# Substitutions in a minibinder against a DUF2141 domain-containing protein

Target, a DUF2141 domain-containing protein from *Hallella multisaccharivorax*, or possibly one domain of it: MMLLTASVTSQDISNNCRMVVHIENIPILTNRIYLAVFKNAKEYDEDKPYRLVVCPVHKKSMSVRVSLPKGTYSVKIFQDLNNNRKVDTVFGIPREPYGLSNNINGFPNWKKTKFYVNGTKIVKIKMRYRL

Starting minibinder, 85 residues long: QEEEEELVERLIESAAAQVLRQHPNADLFIDRLPNGGMTLTAIFADDYDDPDADYVNIELTPRKGKRPRYRLRRKGNKEVYLDLQ

A model of the two together, with the target as the first chain:
Amino acid sequence: MMLLTASVTSQDISNNCRMVVHIENIPILTNRIYLAVFKNAKEYDEDKPYRLVVCPVHKKSMSVRVSLPKGTYSVKIFQDLNNNRKVDTVFGIPREPYGLSNNINGFPNWKKTKFYVNGTKIVKIKMRYRL
Amino acid sequence: QEEEEELVERLIESAAAQVLRQHPNADLFIDRLPNGGMTLTAIFADDYDDPDADYVNIELTPRKGKRPRYRLRRKGNKEVYLDLQ
């Protein structure tokens, strides 16, 4: 049993701002980076991102560019080491390399990781490998 | 409605996995929509900001008591085969 016609939902309204996430210190040059963008604390706490970007890794650093409306956001990043090919994942149990906006120490949450985007916002995130 | 949205989520995850299996170097963008729907955009270019990049965009919209509405848009020649419900 099948299927449905496809449609494209165009961009968010007023999708004229941009974040550029510079990801540094990627420890493993294979597999994929998963970059989750959250719009509020509820999305963050439930690990249900507004946007999820999946990119292959080729270098120790890379940039991910996301177009989105003006607003406040938070970013979590992990590198999928087991290559399980699932997009659902993940959530923050850090047995894999990870990165957080604002490069915070301690327990991450929306309040510590949020940042404002108006125009072009550059966000530098250094990946960490947790023990 | 929650069952329908969970089905959309599962189907998008399945589609993403199928795309990555067929095109391991694709860049994927997965978006949640206000109506409970989701989109998957796969971009087949070294620079995904290239306005001429080939792409596939798949949108699933939940429908009460029915299979999700499926919509596909594409540019270019990349073959993508998806086995969705």
């Amino acid at each position: 049993m099948m299927l449905l016609t496809a449609s494209v939902t165009s961009q968010d309204i007023s999708n004229n701002c941009r974040m550029v996430v510079h990801i540094e210190n990627i420890p493993i040059l294979t597999n994929r980076i998963y970059l989750a963008v959250f719009k509020n604390a509820k999305e963050y706490d439930e690990d249900k991102p507004y946007r999820l970007v999946v990119c292959p890794v080729h270098k120790k650093s890379m940039s991910v560019r996301v177009s989105l409306p003006k607003g406040t956001y938070s970013v979590k990043i992990f590198q999928d080491l087991n290559n399980n090919r699932k997009v659902d994942t993940v959530f923050g149990i850090p047995r894999e390399p990870y990165g957080l906006s604002n490069n915070i120490n301690g327990f991450p949450n929306w309040k510590k990781t949020k940042f404002y985007v108006n125009g072009t916002k550059i966000v530098k995130i250094k990946m960490r490998y947790r023990l | 409605q929650e069952e329908e949205e969970e089905l959309v989520e599962r189907l998008i995850e399945s589609a993403a996995a199928q795309v990555l299996r067929q095109h391991p170097n694709a860049d994927l963008f997965i978006d949640r929509l206000p109506n409970g729907g989701m989109t998957l955009t796969a971009i087949f270019a070294d620079d995904y900001d290239d306005p001429d990049a080939d792409y596939v965009n798949i949108e699933l919209t939940p429908r009460k008591g029915k299979r999700p509405r499926y919509r596909l848009r594409r540019k270019g020649n990349k073959e993508v085969y998806l086995d969705l419900q």

The site centered on an exposed target strand. The binder's first strand paired with it through backbone hydrogen bonds, joining binder L28, I30 and R32 to target V54, L52 and Y50, respectively. Around it, the target presented basic residues, including K48, R51, R65 and its own R32. All structures and outcomes described here were computed rather than measured. Each trial altered the baseline, meaning the best design up to that point.

## Trial 1: R69S

Binder R69, in the fourth strand, had no persistent contact with the target. Serine there was predicted to be harmless, and the baseline was retained. The binding pose shifted, but S69 also stayed clear of the target, suggesting that this side chain contributed little.

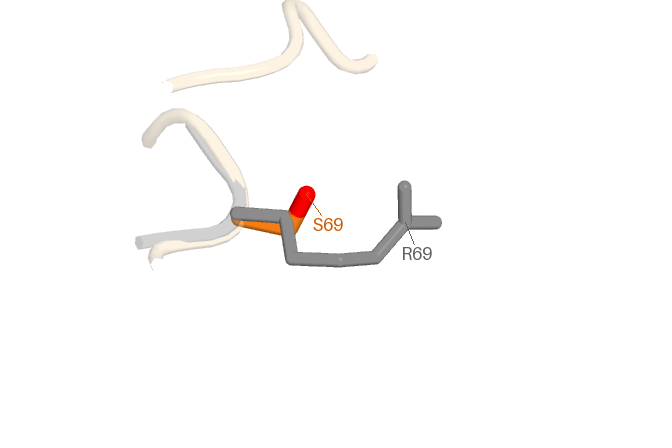
R69S, with the old binder laid onto the new pose, the old side chain gray and the new one orange; target residues, otherwise blue, were too distant to draw. Throughout, dashed lines are the polar contacts of just the one model drawn; only those that persist from model to model count as bonds in the text.

## Trial 2: R63E

R63E reversed the charge of a binder loop residue that lacked any steady target contact. The calculation strongly disfavored it, and it was discarded. The variant could not be placed confidently on the target, a result the contacts did not explain.

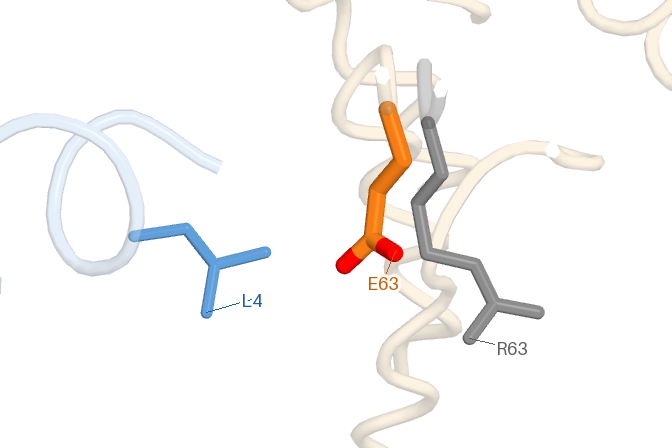
R63E, shown with target L4.

## Trial 3: L28F

Phenylalanine replaced binder L28, which lay against target V54 and paired with its backbone. The substitution was predicted to destabilize the complex greatly and was rejected. No reliable pose emerged, possibly because a rigid aromatic ring could not fit where leucine had without disturbing the strand pairing.

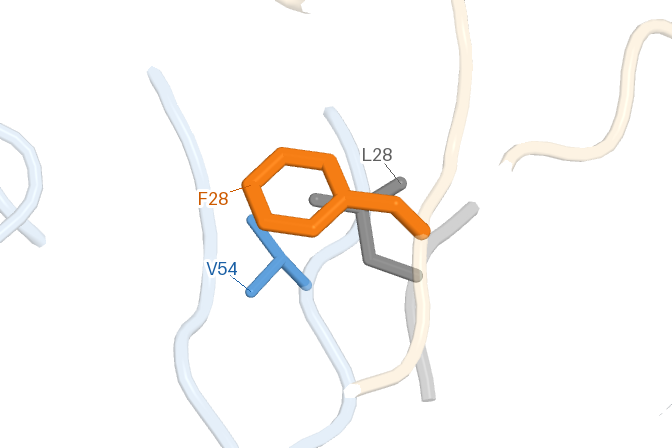
L28F, shown with target V54.

## Trial 4: F29I

Binder F29, which rested on target V53 from the first strand, became isoleucine. This was strongly favored by the calculation, and F29I entered the baseline. In a shifted pose, I29 packed against target R51. A smaller, β-branched side chain suits a strand and may have fitted better along the nonpolar stem of that arginine.

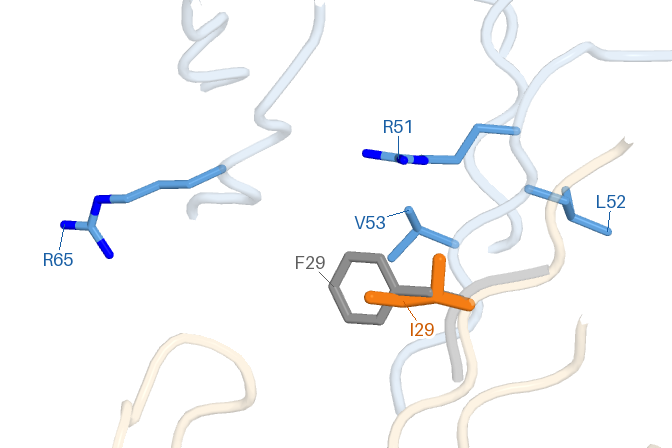
F29I, shown with target R51, L52, V53 and R65.

## Trial 5: P24H

P24H altered a binder loop residue whose backbone hydrogen-bonded to target R32. Predicted affinity was essentially unchanged, so proline stayed. H24 kept the same bond, consistent with a main-chain interaction that did not require the proline ring.

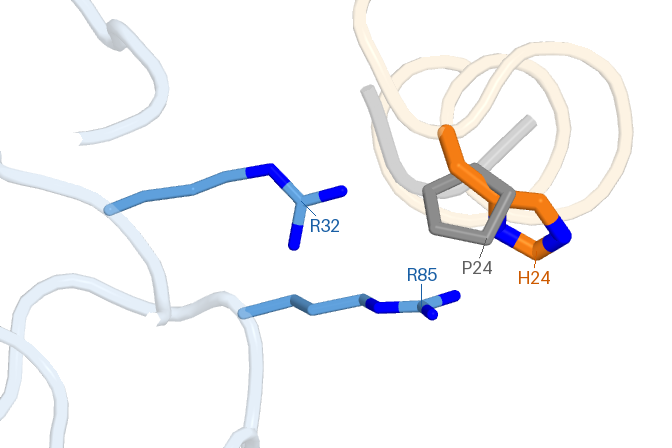
P24H, shown with target R32 and R85.

## Trial 6: Y48R

Arginine replaced binder Y48, a loop residue that packed against target V64 and R65 and hydrogen-bonded to the R65 backbone. The substitution was expected to enhance affinity and was carried forward, giving F29I+Y48R. The pose moved, R48 only grazed target C55 and S63, and binder D49 stopped packing against target R65. These sparser contacts did not account for the gain.

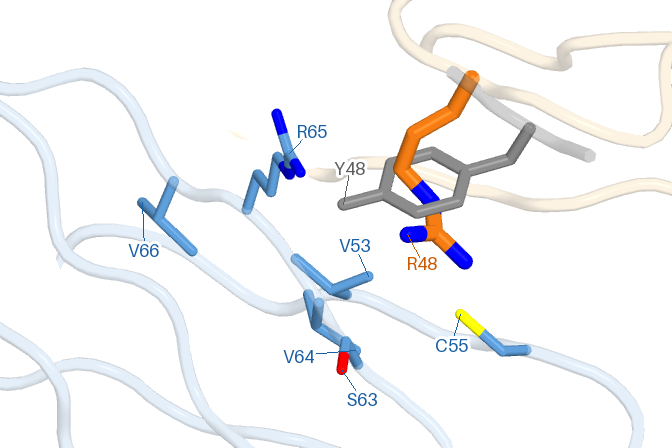
Y48R, shown with target V53, C55, S63, V64, R65 and V66.

## Trial 7: N25I

Binder N25, in a loop that brushed target P56 and H58, was changed to isoleucine. The change was predicted to be very harmful and was dropped. The pose shifted, leaving I25 in faint contact with P56 alone. Asparagine can adopt turn conformations that isoleucine resists, so the cost may have come from loop strain.

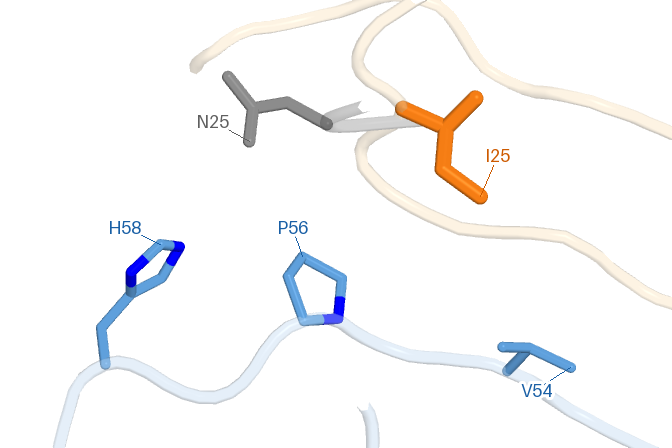
N25I, shown with target V54, P56 and H58.

## Trial 8: L20K

L20K introduced lysine where the binder's first helix leaned on target R32. It was expected to reduce affinity sharply, and leucine was kept. The variant had no well-defined placement. A likely cause was the exchange of nonpolar packing for a positive charge beside the target's arginine.

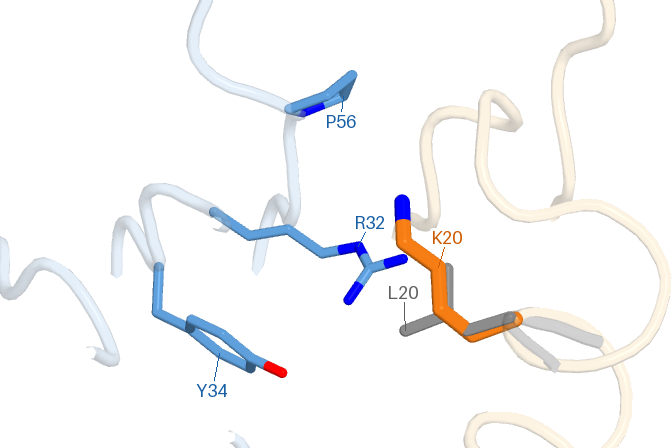
L20K, laid onto the earlier design's pose, with target R32, Y34 and P56.

## Trial 9: D31E

Binder D31, a first-strand residue salt-bridged to target R51, was lengthened to glutamate. The calculation neither favored nor disfavored this, and the baseline stood. In a shifted pose, E31 kept the bridge and also packed against R51. Binder I29 lost its packing there while binder R32 gained packing on target P49, so the changes may have offset one another.

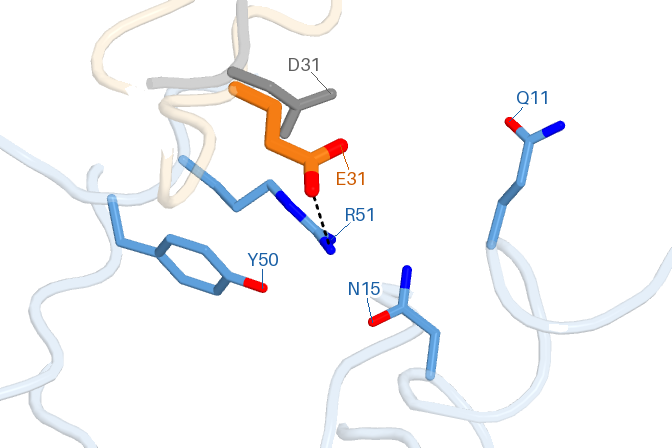
D31E, shown with target Q11, N15, Y50 and R51.

## Trial 10: E9Q

E9Q neutralized a residue in the binder's first helix that formed a salt bridge with target K48. It was predicted to be harmless but brought no gain and was not adopted. Q9 made no lasting target contact, suggesting that the bridge had been worth little, as is common for solvent-exposed ion pairs.

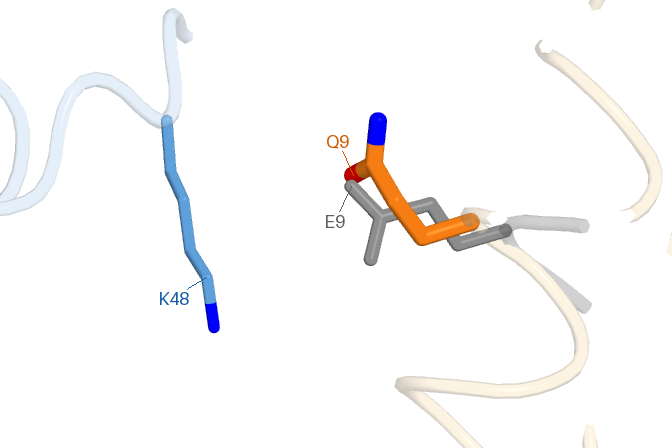
E9Q, shown with target K48.

## Trial 11: A17D

Aspartate replaced binder A17, which lightly touched target R85 from the first helix. The predicted stability of the complex stayed about the same, and alanine remained. As the pose shifted, D17 skimmed target K86 and binder D49 regained packing against target R65. The new charge was probably too peripheral to benefit from its basic neighbors.

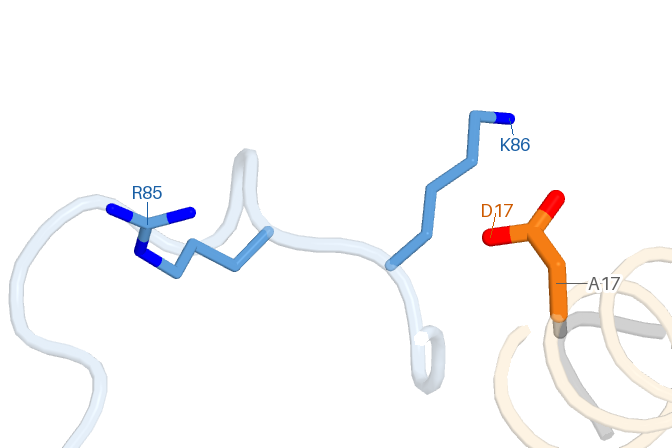
A17D, shown with target R85 and K86.

## Trial 12: R32I

Isoleucine replaced binder R32, which packed against target K48, hydrogen-bonded to the P49 backbone and paired with Y50 through its main chain. The calculation heavily disfavored the substitution, and it was set aside. No dependable pose was found. A short, nonpolar side chain presumably could supply neither arginine's reach nor its hydrogen bonding.

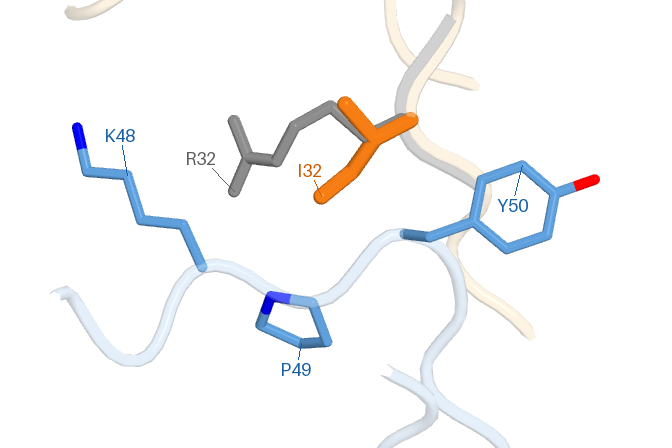
R32I, laid onto the earlier design's pose, with target K48, P49 and Y50.

## Trial 13: I29E

Binder I29, lying against target R51, became glutamate. This was predicted to destabilize the complex, so isoleucine was retained. E29 kept the packing and added a salt bridge to R51. Binder D31 and D49 gained packing on target R51 and R65, respectively, while binder R32 lost its packing on target K48. A second acid may have added little where D31 already paired with R51, while giving up isoleucine's preference for strands.

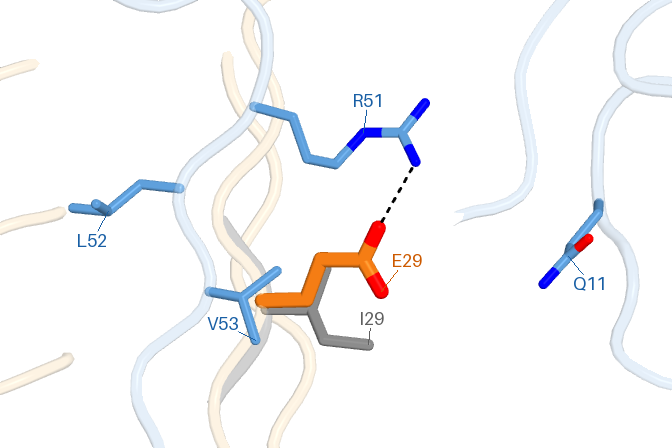
I29E, shown with target Q11, R51, L52 and V53.

## Trial 14: R32K

R32K preserved the charge of the binder residue that engaged target K48, P49 and Y50. A large reduction in affinity was expected, and the baseline was unchanged. K32 kept the backbone pairing with Y50 and packed against it, but lost the K48 contact and the bond to P49. Together with R32I, this suggested that the position needed arginine's guanidinium group, with charge alone being insufficient.

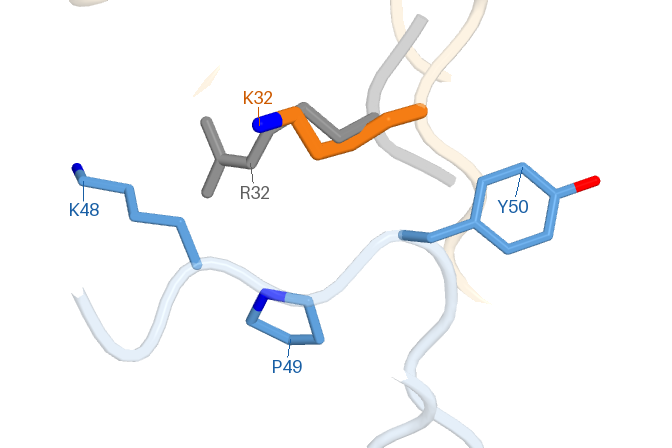
R32K, shown with target K48, P49 and Y50.

## Trial 15: D27T

Threonine replaced binder D27, a first-strand residue in glancing contact with target V54, C55 and P56. It was predicted to be helpful and joined the baseline. T27 lightly touched the same residues plus target V53, and binder R32 gained packing on target P49. An uncharged, β-branched residue may have steadied the strand and better suited this largely nonpolar patch.

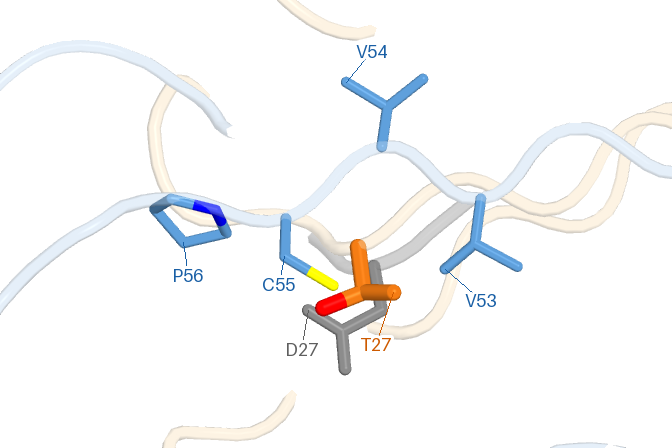
D27T, shown with target V53, V54, C55 and P56.

## Trial 16: L33S

Binder L33, in the first strand but without sustained target contact, was changed to serine. The effect was predicted to be neutral, and the substitution was not kept. S33 likewise found no steady partner, although binder R32 gained packing on target Y50. The side chain at position 33 appeared to matter little.

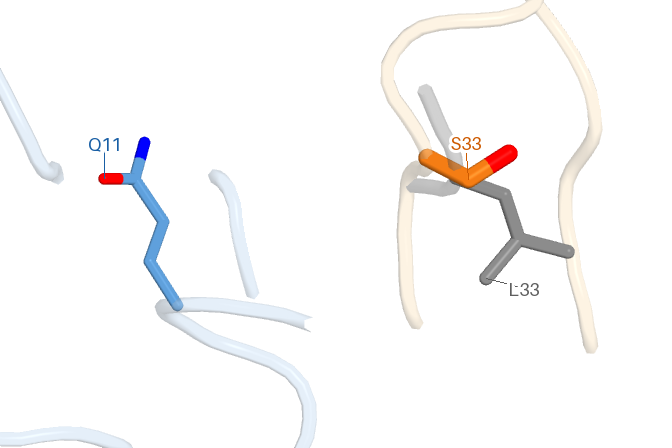
L33S, shown with target Q11.

## The resulting design: D27T+F29I+Y48R

The best design overall, D27T+F29I+Y48R, was strongly favored over the starting minibinder, and its interface was modelled with confidence. In this model, binder R48 packed against target C55 and hydrogen-bonded to the S63 backbone, while binder D49 packed against target R65 and formed a salt bridge with it.

Final sequence: QEEEEELVERLIESAAAQVLRQHPNATLIIDRLPNGGMTLTAIFADDRDDPDADYVNIELTPRKGKRPRYRLRRKGNKEVYLDLQ

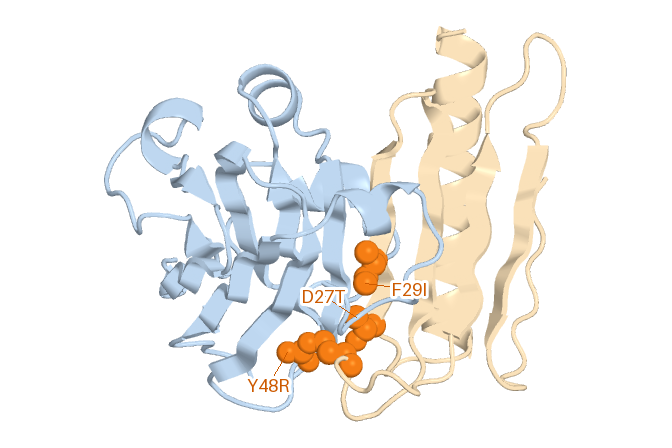
The whole final complex, with the target pale blue, the binder pale orange and the side chains that differ from the start as orange spheres.

## What the predictions favored against this target

The predictions favored a binder strand paired with target Y50, L52 and V54 through binder positions 32, 30 and 28. Along it, they preferred threonine to aspartate at 27, leucine to phenylalanine at 28, and isoleucine to phenylalanine or glutamate at 29. Binder I30, never varied, packed against target L52. Either acid served at 31 opposite target R51, whereas neither isoleucine nor lysine could replace arginine at 32.

Away from the strand, the calculation favored leucine at binder position 20 against target R32, asparagine at loop position 25, and arginine over tyrosine at 48, beside the D49 salt bridge. Binder positions 9, 17, 24, 33 and 69 each tolerated the one substitution tried.

The features predicted to be worth avoiding were aromatic bulk at 28 or 29, a positive charge at 20, isoleucine at 25, loss of arginine at 32, and charge reversal at 63. Although the site was rich in basic residues, adding an acid at 17 or 29 brought no predicted gain, and the substitutions favored along the paired strand were compact, uncharged and β-branched.